# An antibody Fv against a bacterial SinR family protein

The starting design is an antibody Fv that sits across a helix and the adjoining loop of its target, a bacterial SinR family protein.

Target sequence: MLLLITYDLKKPGQDYSKLYEAIKSEGWWWHHLDSTWIVKTNNGPEHWYNKLSQHLDANDYIFICELKDNYYGFLPNKAWEWLKDAFNR

Starting design: VH: QVQLVQSGAEVKKPGSSVKVSCKASGGSSNFSRYIFSWVRQAPGQGLEWMGGIIPIRGTINYAQKFQGRVTITADESTSTAYMELSSLRSEDTAVYYCARRGLGLWGIVWGQGTTVTVSS VL: DIQMTQSPSSVSTSVGDRVTITCRASQDISTVLAWYQQKPGKAPKLLIYDASSLQSGVPSRFSGSGSGTDFTLTISTLQPEDFATYYCQQNWSNVRTFGGGTKVDIK

In silico complex, binder last:
């Protein structure tokens, strides 16, 4: 399944590198918007929330949902190519 | 600095119920953003996670062992979390802790513990 | 619920020794594991979160490793204040579970 992960990090300049490492941890990730990632995974939103929230402050926001192969927008070509590959594999 | 203050020690008879309170005081007052958990420890035994609640979301999870006997609630207006355990038995004699965390564990705060003794 | 099998249940050791404690999860929990220290009559103290991340204020002689199902807490050079009981806890499931604990006693 593909999960969209989006967040609002309330302390600009704080080191969130471990959050980004955790999002990338399964190796199949997309990051073409500042606060938004897509991952291809066999783990659901609750498991990803428990994994990622370990690196968040009480004031941060995070939202995780599953994507269907039904999307539209304006993105770089590499972003669209990744989505096609992720949904077809 | 936030503190969690729990209600006082209780002595109960088998078959009765106990309700332990956990009041958050001090620090930021954003009670609804925090996750509250209840953990118990019988004399000479290990830590046992009972359940947890996120007050604003109303999401409650219970360990299977306590499902049907434990009720966890929260009152945002008083910044107080509650745990009620029914049908008490002697093996429920323990210290009961509340714990509060934000999204991550590094800000976790523990209450002082509440001793519940179940004896006939 | 996810079972956490912690070993050993106790260890007798001396100041200066290296202590290794293990936890095994009944299923893959990624890295979503914490280690706690508890002394008698006290609430638990967080040492490590995310399997290997050291909590602020915790001495660097404590370290954690592992992912998936097998996890290790290591105390590189045991100090007198480290005699305590140690617990792992998985937070991968919304139903958290602790390991059975490891009591580290003076030899």
């Amino acid at each position: 399944m593909l999960l969209l992960i989006t967040y609002d990090l309330k302390k600009p300049g704080q080191d969130y590198s471990k959050l980004y490492e955790a999002i990338k941890s399964e190796g199949w990730w997309w990051h073409h918007l500042d606060s938004t990632w897509i991952v291809k995974t066999n783990n659901g939103p609750e498991h990803w929330y428990n994994k990622l929230s370990q690196h968040l402050d009480a004031n941060d926001y995070i939202f995780i949902c599953e994507l269907k192969d039904n999307y539209y927008g304006f993105l770089p070509n590499k972003a669209w190519e990744w989505l096609k590959d992720a949904f077809n594999r | 600095q936030v503190q969690l203050v729990q209600s006082g020690a209780e002595v109960k008879k088998p078959g009765s119920s106990v309700k332990v309170s956990c009041k958050a005081s001090g620090g930021s007052s954003n009670f609804s953003r925090y996750i509250f958990s209840w953990v118990r420890q019988a004399p000479g035994q290990g830590l046992e996670w009972m359940g947890g609640i996120i007050p604003i979301r109303g999401t409650i999870n219970y360990a299977q062992k306590f499902q049907g006997r434990v009720t966890i609630t929260a009152d945002e207006s008083t910044s107080t979390a509650y745990m009620e355990l029914s049908s008490l038995r002697s093996e429920d004699t323990a210290v009961y802790y509340c714990a509060r965390r934000g999204l991550g564990l590094w800000g976790i705060v523990w209450g002082q513990g509440t001793t519940v003794t179940v004896s006939s | 619920d996810i079972q956490m099998t912690q070993s050993p249940s106790s260890v007798s050791t001396s100041v200066g020794d290296r202590v290794t404690i293990t936890c095994r999860a009944s299923q893959d929990i990624s890295t979503v594991l914490a280690w706690y220290q508890q002394k008698p009559g006290k609430a638990p103290k967080l040492l490590i979160y995310d399997a290997s991340s050291l909590q602020s204020g915790v001495p660097s002689r404590f370290s954690g490793s592992g992912s998936g199902t097998d996890f290790t807490l290591t105390i590189s050079t045991l100090q007198p204040e480290d005699f305590a009981t140690y617990y792992c806890q998985q937070n991968w499931s919304n139903v958290r579970t602790f390991g059975g604990g490891t009591k580290v006693d003076i030899k």

All structures and effects on binding described here are computed predictions, not laboratory measurements. Numbering is sequential along each chain, and residues without a heavy-chain or light-chain label belong to the target.

The light chain covers the helix: light-chain Trp92 rests against target His47 and Lys51, while light-chain Asp50 hydrogen-bonds to target Gln54 and His55 just beyond it. The heavy chain follows the target from Ser53 to Tyr61. This design is the current lead at the outset, and each variant is built from and compared with the lead of the moment.

## The loop edge and the helix face

Design 1. What follows from heavy-chain p.Arg33Ser and p.Leu103Tyr with light-chain p.Thr31Val? The arginine hydrogen-bonds to target Ala58, Asp60 and Tyr61, the leucine touches Ser53 and Leu56, and the threonine grazes Lys51 and Gln54.

Result: This is expected to be a much weaker binder. No reliable pose emerges, though losing the arginine's bonds may contribute.

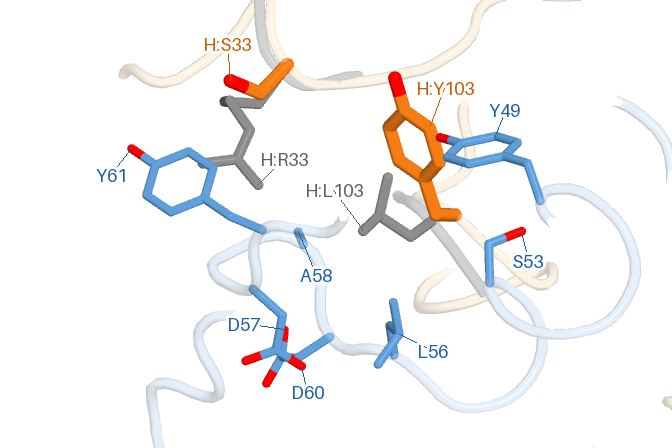
Heavy-chain p.Leu103Tyr and p.Arg33Ser are overlaid on the earlier pose, with old side chains gray, new ones orange and target residues, including Leu56 and Tyr61, blue. Here and below, any dashes link polar atoms that lie close in one sampled model; a bond that most other predictions lack is treated as absent in the text.

Design 2. What if heavy-chain p.Arg33Ile and p.Leu103Ala alter those same two sites, alongside light-chain p.Ser30Arg and p.Asp50Asn? The serine hydrogen-bonds to target Lys51, the aspartate to Gln54 and His55.

Result: A far weaker binder is expected, with uncertain placement. Arginine might repel Lys51, but four mutations obscure the cause.

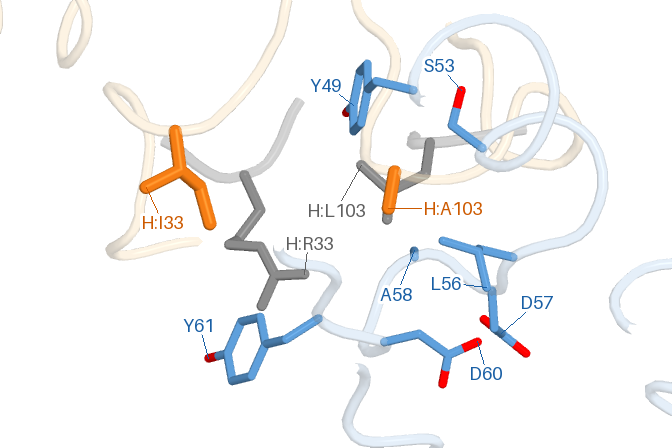
Heavy-chain p.Leu103Ala and p.Arg33Ile appear near target Leu56, Asp60 and Tyr61.

Design 3. How do heavy-chain p.Gly102Ala and light-chain p.Ser30Phe and p.Asn94Leu fare? The glycine brushes target Ala58, the serine bonds to Lys51, and the asparagine to Glu46 and Asn50.

Result: The design is expected to bind much more weakly and finds no convincing pose. Nonpolar side chains cannot supply those hydrogen bonds, a plausible cost.

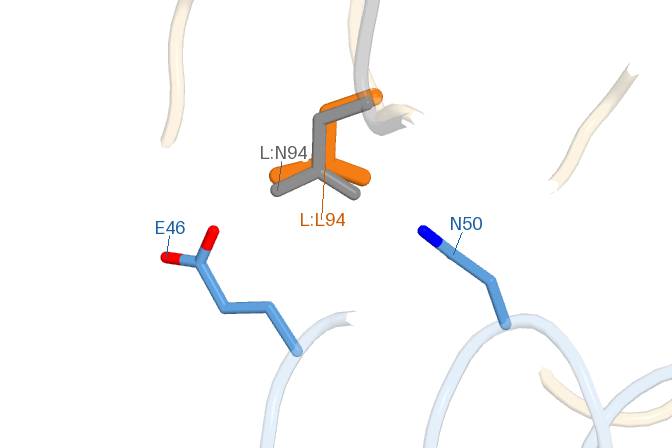
Light-chain p.Asn94Leu is overlaid on the earlier pose beside target Glu46 and Asn50.

Design 4. What do light-chain p.Ser30Gln and p.Arg96Tyr do? The old residues hydrogen-bond to target Lys51 and Asn50, respectively.

Result: This is expected to be a stronger binder and becomes the current lead. Glutamine bonds to both Glu26 and Lys51, and tyrosine keeps the Asn50 bond, while heavy-chain Arg33 loses some loop contacts. Glutamine's longer reach may help, but neither mutation is tested alone.

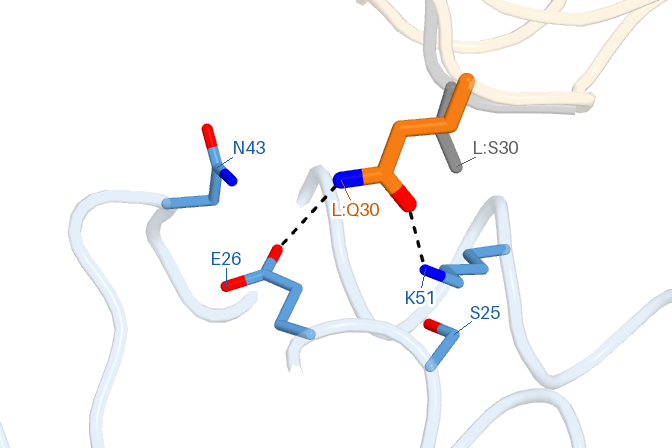
Light-chain p.Ser30Gln appears with target Glu26 and Lys51.

## Around the end of the helix

Design 5. What happens with light-chain p.Asp50Leu and p.Ser93Met? The aspartate bonds to target Gln54 and His55, while the serine skims His47 and Asn50.

Result: Predicted binding is far weaker, with no dependable pose. Removing the aspartate's polar group is a likely contributor.

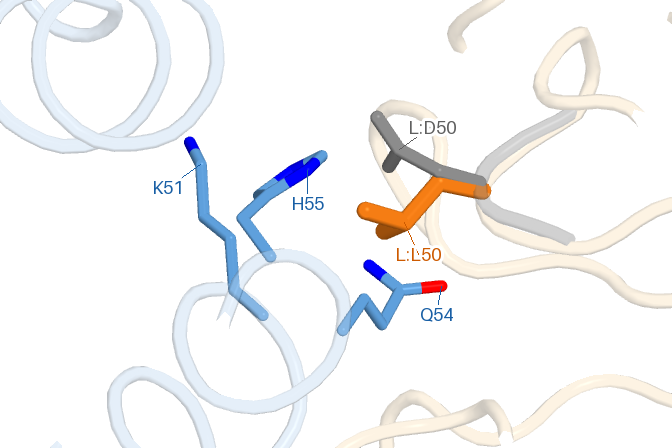
Light-chain p.Asp50Leu is superimposed on the earlier pose near target Gln54 and His55.

Design 6. How does heavy-chain p.Leu103Ile combine with light-chain p.Thr31Asn, p.Val32Ile and p.Ser53Asp? The leucine lies against target Tyr49, Leu56, Ala58 and Asp60. The threonine grazes Gln54, the valine touches Lys51, and the serine bonds to Lys18.

Result: The combination is expected to be a much weaker binder. Without a trustworthy pose, contacts cannot explain why.

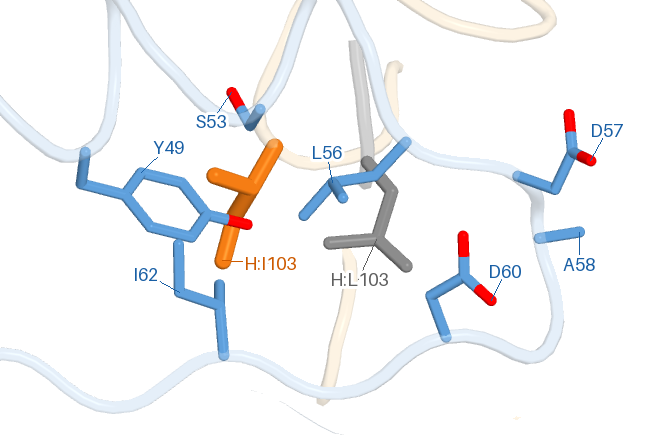
Heavy-chain p.Leu103Ile is laid onto the earlier pose beside target Tyr49 and Leu56.

Design 7. What about heavy-chain p.Gly104Leu with light-chain p.Gln30Leu and p.Val32Ala? The glycine bonds backbone to backbone with target Ser53, the glutamine bridges Glu26 and Lys51, and the valine touches Lys51.

Result: A much weaker binder is expected, its position unresolved. Leucine may crowd the glycine's site and cannot reproduce glutamine's bonds.

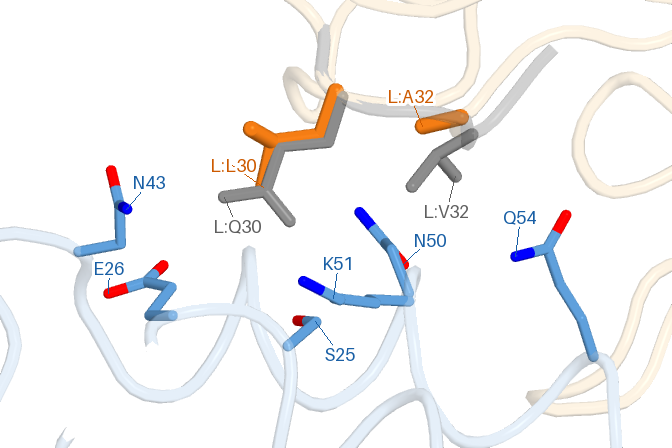
Light-chain p.Gln30Leu and p.Val32Ala are overlaid on the earlier pose near target Glu26 and Lys51.

Design 8. What comes of heavy-chain p.Ser29Asp, p.Leu103His, p.Leu105Lys and p.Ile108Pro? Only heavy-chain Leu103 has steady contacts, with target Tyr49, Leu56, Ala58 and Asp60.

Result: Expected to be a stronger binder, this becomes the current lead. Histidine rests against Tyr49 and Ala58 and hydrogen-bonds to Tyr49 and the Asp60 backbone. The lysine's backbone pairs with that of Leu56, although heavy-chain Trp106 loses contact with target Asp57. The added bonds probably help, but the other two mutations could act indirectly.

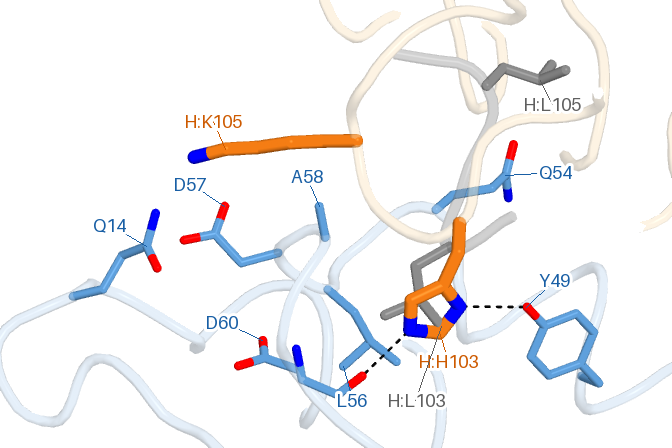
Heavy-chain p.Leu103His and p.Leu105Lys appear with target Tyr49, Leu56 and Asp60.

Design 9. Where do heavy-chain p.Lys105Gln and light-chain p.Leu33Ala and p.Ser53Gly lead? The lysine's backbone bonds to target Leu56, the leucine brushes Gln54, and the serine bonds to Lys18.

Result: Binding is expected to be far weaker, and no pose is secure. Losing the Lys18 bond or internal support for a light-chain loop could be responsible.

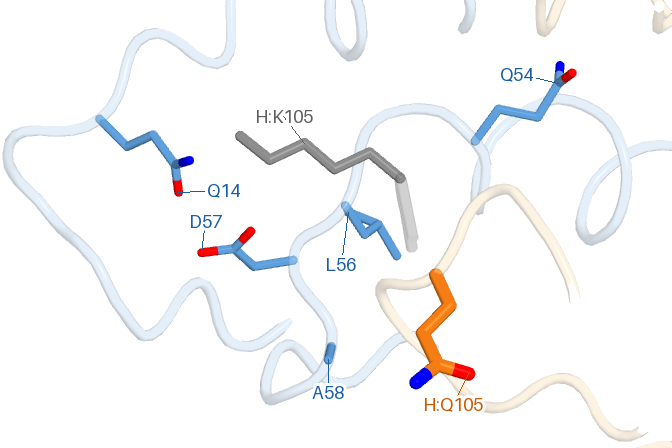
Heavy-chain p.Lys105Gln is superimposed on the earlier pose near target Gln54 and Leu56.

## The helix face and the periphery

Design 10. What is the effect of heavy-chain p.Arg33Lys with light-chain p.Asp50Phe and p.Trp92Asp? The arginine now only grazes target Tyr61, and the aspartate holds Gln54 and His55. The tryptophan covers Asn43, His47 and Lys51 and bonds to His47 and Asn50.

Result: This is expected to be a far weaker binder, without a settled pose. Disrupting two well-connected light-chain sites is the likeliest reason.

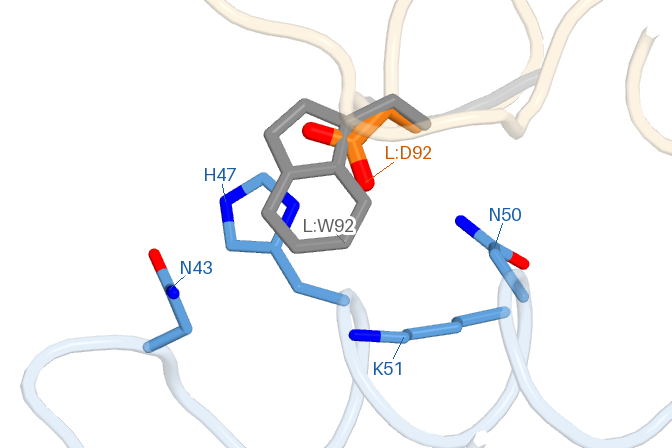
Light-chain p.Trp92Asp is overlaid on the earlier pose against target Asn43, His47 and Lys51.

Design 11. And if heavy-chain p.Arg33Lys instead accompanies light-chain p.Val32Met and p.Asn91Gln? The valine touches target Lys51, and the asparagine's backbone bonds to Asn50.

Result: A comparable binder is expected, so the current lead stays. Methionine reaches His47, Asn50 and Lys51, and glutamine keeps the backbone bond. New contacts form with Glu46, but bonds to Glu26 and Gln54 are lost, perhaps cancelling the gains.

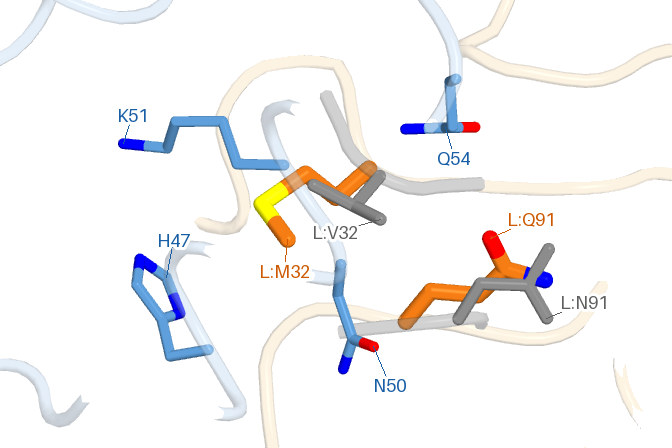
Light-chain p.Val32Met and p.Asn91Gln appear beside target His47, Asn50 and Lys51.

Design 12. How does heavy-chain p.His103Leu fare with light-chain p.Gln30Asp, p.Asn91Leu and p.Tyr96Arg? The histidine bonds to target Tyr49 and Asp60, the glutamine to Glu26 and Lys51, and the other two to Asn50.

Result: It is expected to be a much weaker binder. Aspartate forms a salt bridge with Lys51 but sits near the like-charged Glu26. Heavy-chain Leu103 touches the loop without histidine's bonds, and hydrogen bonds to target Leu56 and His47 disappear, while those to Asn50 persist. Repulsion and lost bonds may outweigh the salt bridge.

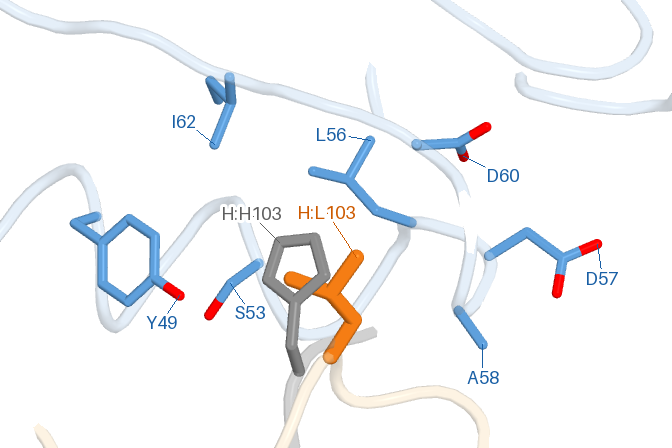
Heavy-chain p.His103Leu appears among target Tyr49, Leu56 and Asp60.

Design 13. What do heavy-chain p.Asn30Asp and p.Gly58Asp do? Neither old residue consistently touches the target.

Result: Expected binding is about unchanged, and the mutations are not kept. Neither aspartate makes steady contact, which probably explains this.

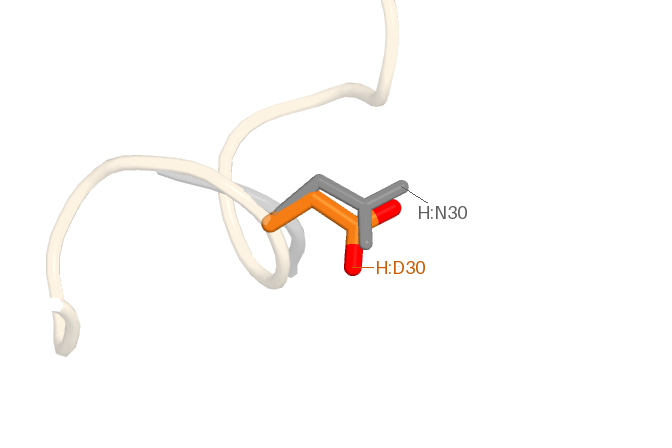
Heavy-chain p.Asn30Asp is shown with no target residue close enough to draw.

## The loop backbone and its flanks

Design 14. What follows from heavy-chain p.Gly104Gln and p.Lys105Phe with light-chain p.Asp50Gln and p.Asn91Lys? The glycine, lysine and asparagine bond through their backbones to target Ser53, Leu56 and Asn50, respectively. The aspartate engages Gln54 and His55.

Result: The prediction is a far weaker binder that cannot be reliably placed. Added bulk may prevent close backbone pairing.

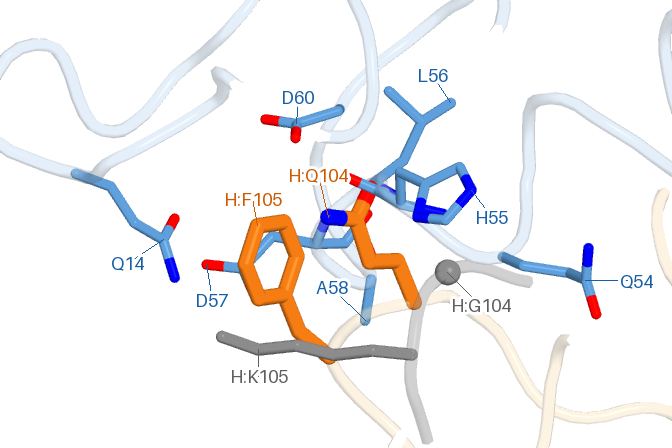
Heavy-chain p.Gly104Gln and p.Lys105Phe are laid onto the earlier pose near target Gln54, His55 and Leu56.

Design 15. What about heavy-chain p.Arg33Phe with light-chain p.Asn94Thr? The arginine skims target Tyr61, and the asparagine bonds to Glu46 and Asn50.

Result: A much weaker binder is expected. Phenylalanine makes no lasting contact, and threonine merely touches Glu46. The missing bonds may matter, even though the light-chain Ser93 backbone gains one to target Asn50.

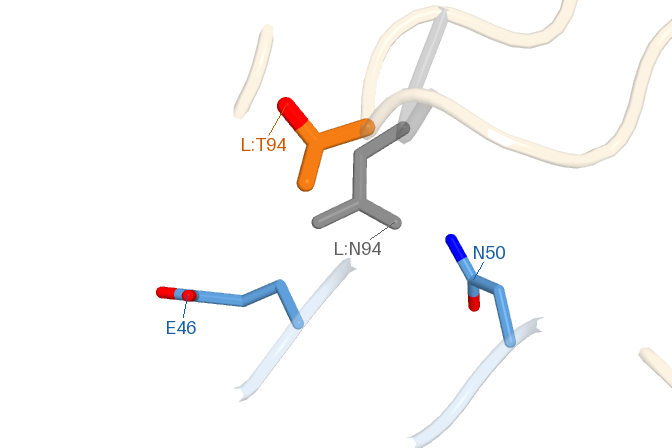
Light-chain p.Asn94Thr appears with target Glu46 and Asn50.

Design 16. How do heavy-chain p.Phe36Tyr and p.Trp106Gly work with light-chain p.Ser52Thr? Only the tryptophan steadily touches the target, at Ala58.

Result: This is expected to be a stronger binder and becomes the current lead. None of the new residues makes steady contact, but heavy-chain Lys105 now lies against target His55. Removing bulk may let the binder's loop settle, though the contacts leave the cause open.

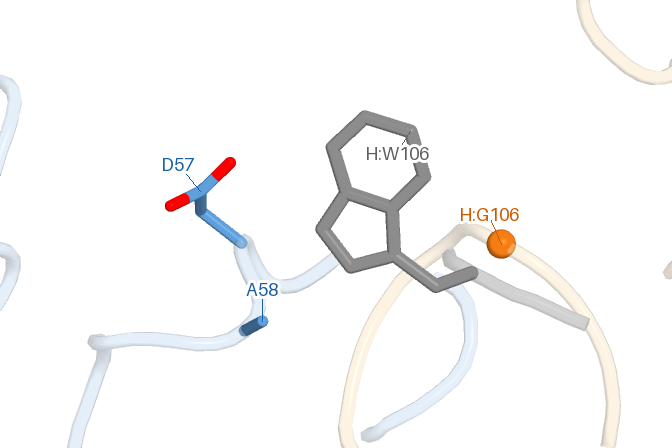
Heavy-chain p.Trp106Gly appears beside target Asp57 and Ala58.

Design 17. What happens with heavy-chain p.Gly104Val and p.Lys105Leu plus light-chain p.Val32Glu and p.Tyr96Thr? The glycine bonds to target Ser53, the lysine engages His55 and Leu56, the valine touches Lys51, and the tyrosine bonds to Asn50.

Result: Far weaker binding is expected, with no clear pose. This fits the earlier glycine replacements, suggesting little room for a large side chain there.

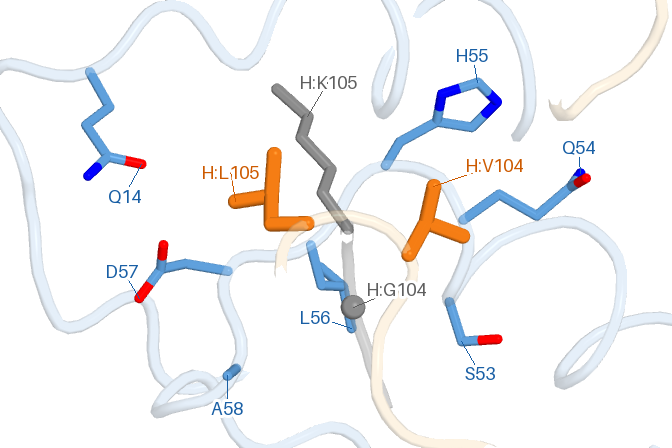
Heavy-chain p.Lys105Leu and p.Gly104Val are overlaid on the earlier pose near target Ser53, His55 and Leu56.

Design 18. What comes of heavy-chain p.Pro55Leu, p.Arg101Lys and p.His103Leu with light-chain p.Gln30Ser? The proline and arginine lack steady contacts. The histidine bonds to target Tyr49 and Asp60, the glutamine to Glu26 and Lys51.

Result: This is expected to be a much weaker binder. Heavy-chain Leu103 packs without histidine's bonds, serine reaches only target Lys51, and the bond to target Leu56 shifts from heavy-chain Lys105 to heavy-chain Gly104. The lost polar contacts probably outweigh an added bond to target Lys51.

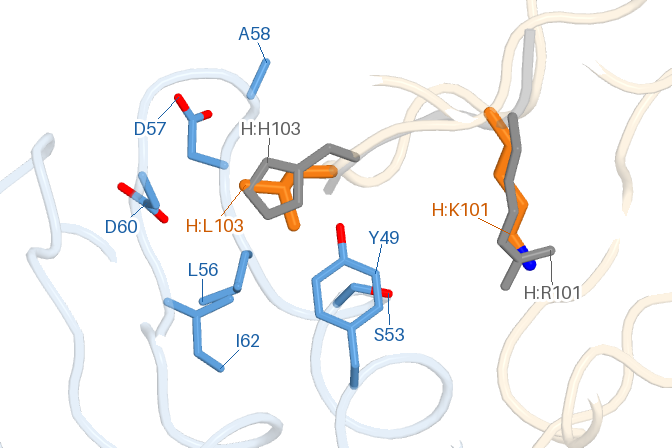
Heavy-chain p.His103Leu and p.Arg101Lys appear with target Tyr49, Leu56 and Asp60.

## The whole interface

Design 16 is the best overall, carrying the mutations of designs 4, 8 and 16. It is expected to be a far stronger binder than the start, with moderate confidence in its predicted interface.

Final design: VH: QVQLVQSGAEVKKPGSSVKVSCKASGGSDNFSRYIYSWVRQAPGQGLEWMGGIIPIRGTINYAQKFQGRVTITADESTSTAYMELSSLRSEDTAVYYCARRGHGKGGPVWGQGTTVTVSS VL: DIQMTQSPSSVSTSVGDRVTITCRASQDIQTVLAWYQQKPGKAPKLLIYDATSLQSGVPSRFSGSGSGTDFTLTISTLQPEDFATYYCQQNWSNVYTFGGGTKVDIK

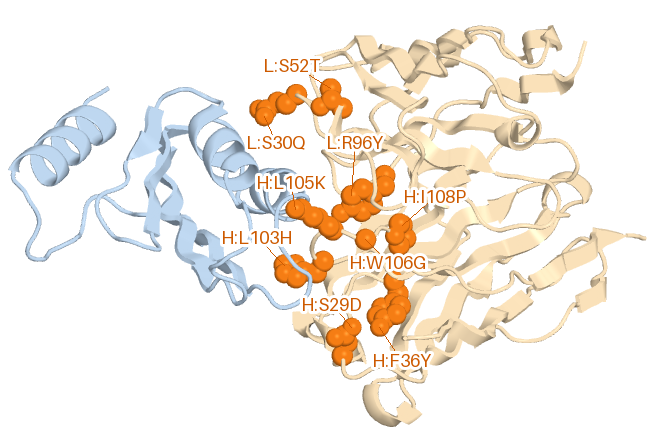
The final complex shows the target in pale blue, the binder in pale orange and side chains that differ from the start as orange spheres.

Along the target helix, the predictions favor aromatic packing surrounded by neutral hydrogen-bonding groups. Light-chain Trp92 covers target His47 and Lys51, light-chain Asn94 and Tyr96 bond to target Asn50, and light-chain Gln30 spans the oppositely charged target Glu26 and Lys51. Just beyond, light-chain Asp50 holds target Gln54 and His55.

Along the target loop, they favor a polar ring and close backbone pairing. Heavy-chain His103 bonds to target Tyr49 and Asp60, while heavy-chain Gly104 and Lys105 pair with the backbones of target Ser53 and Leu56. A large aromatic at heavy-chain position 106 appears unnecessary.

The predictions disfavor enlarging heavy-chain Gly104, replacing light-chain Asp50, placing negative charge beside target Glu26, and trading hydrogen-bonding side chains for nonpolar ones. Because every design changes several residues, each of these preferences remains an inference.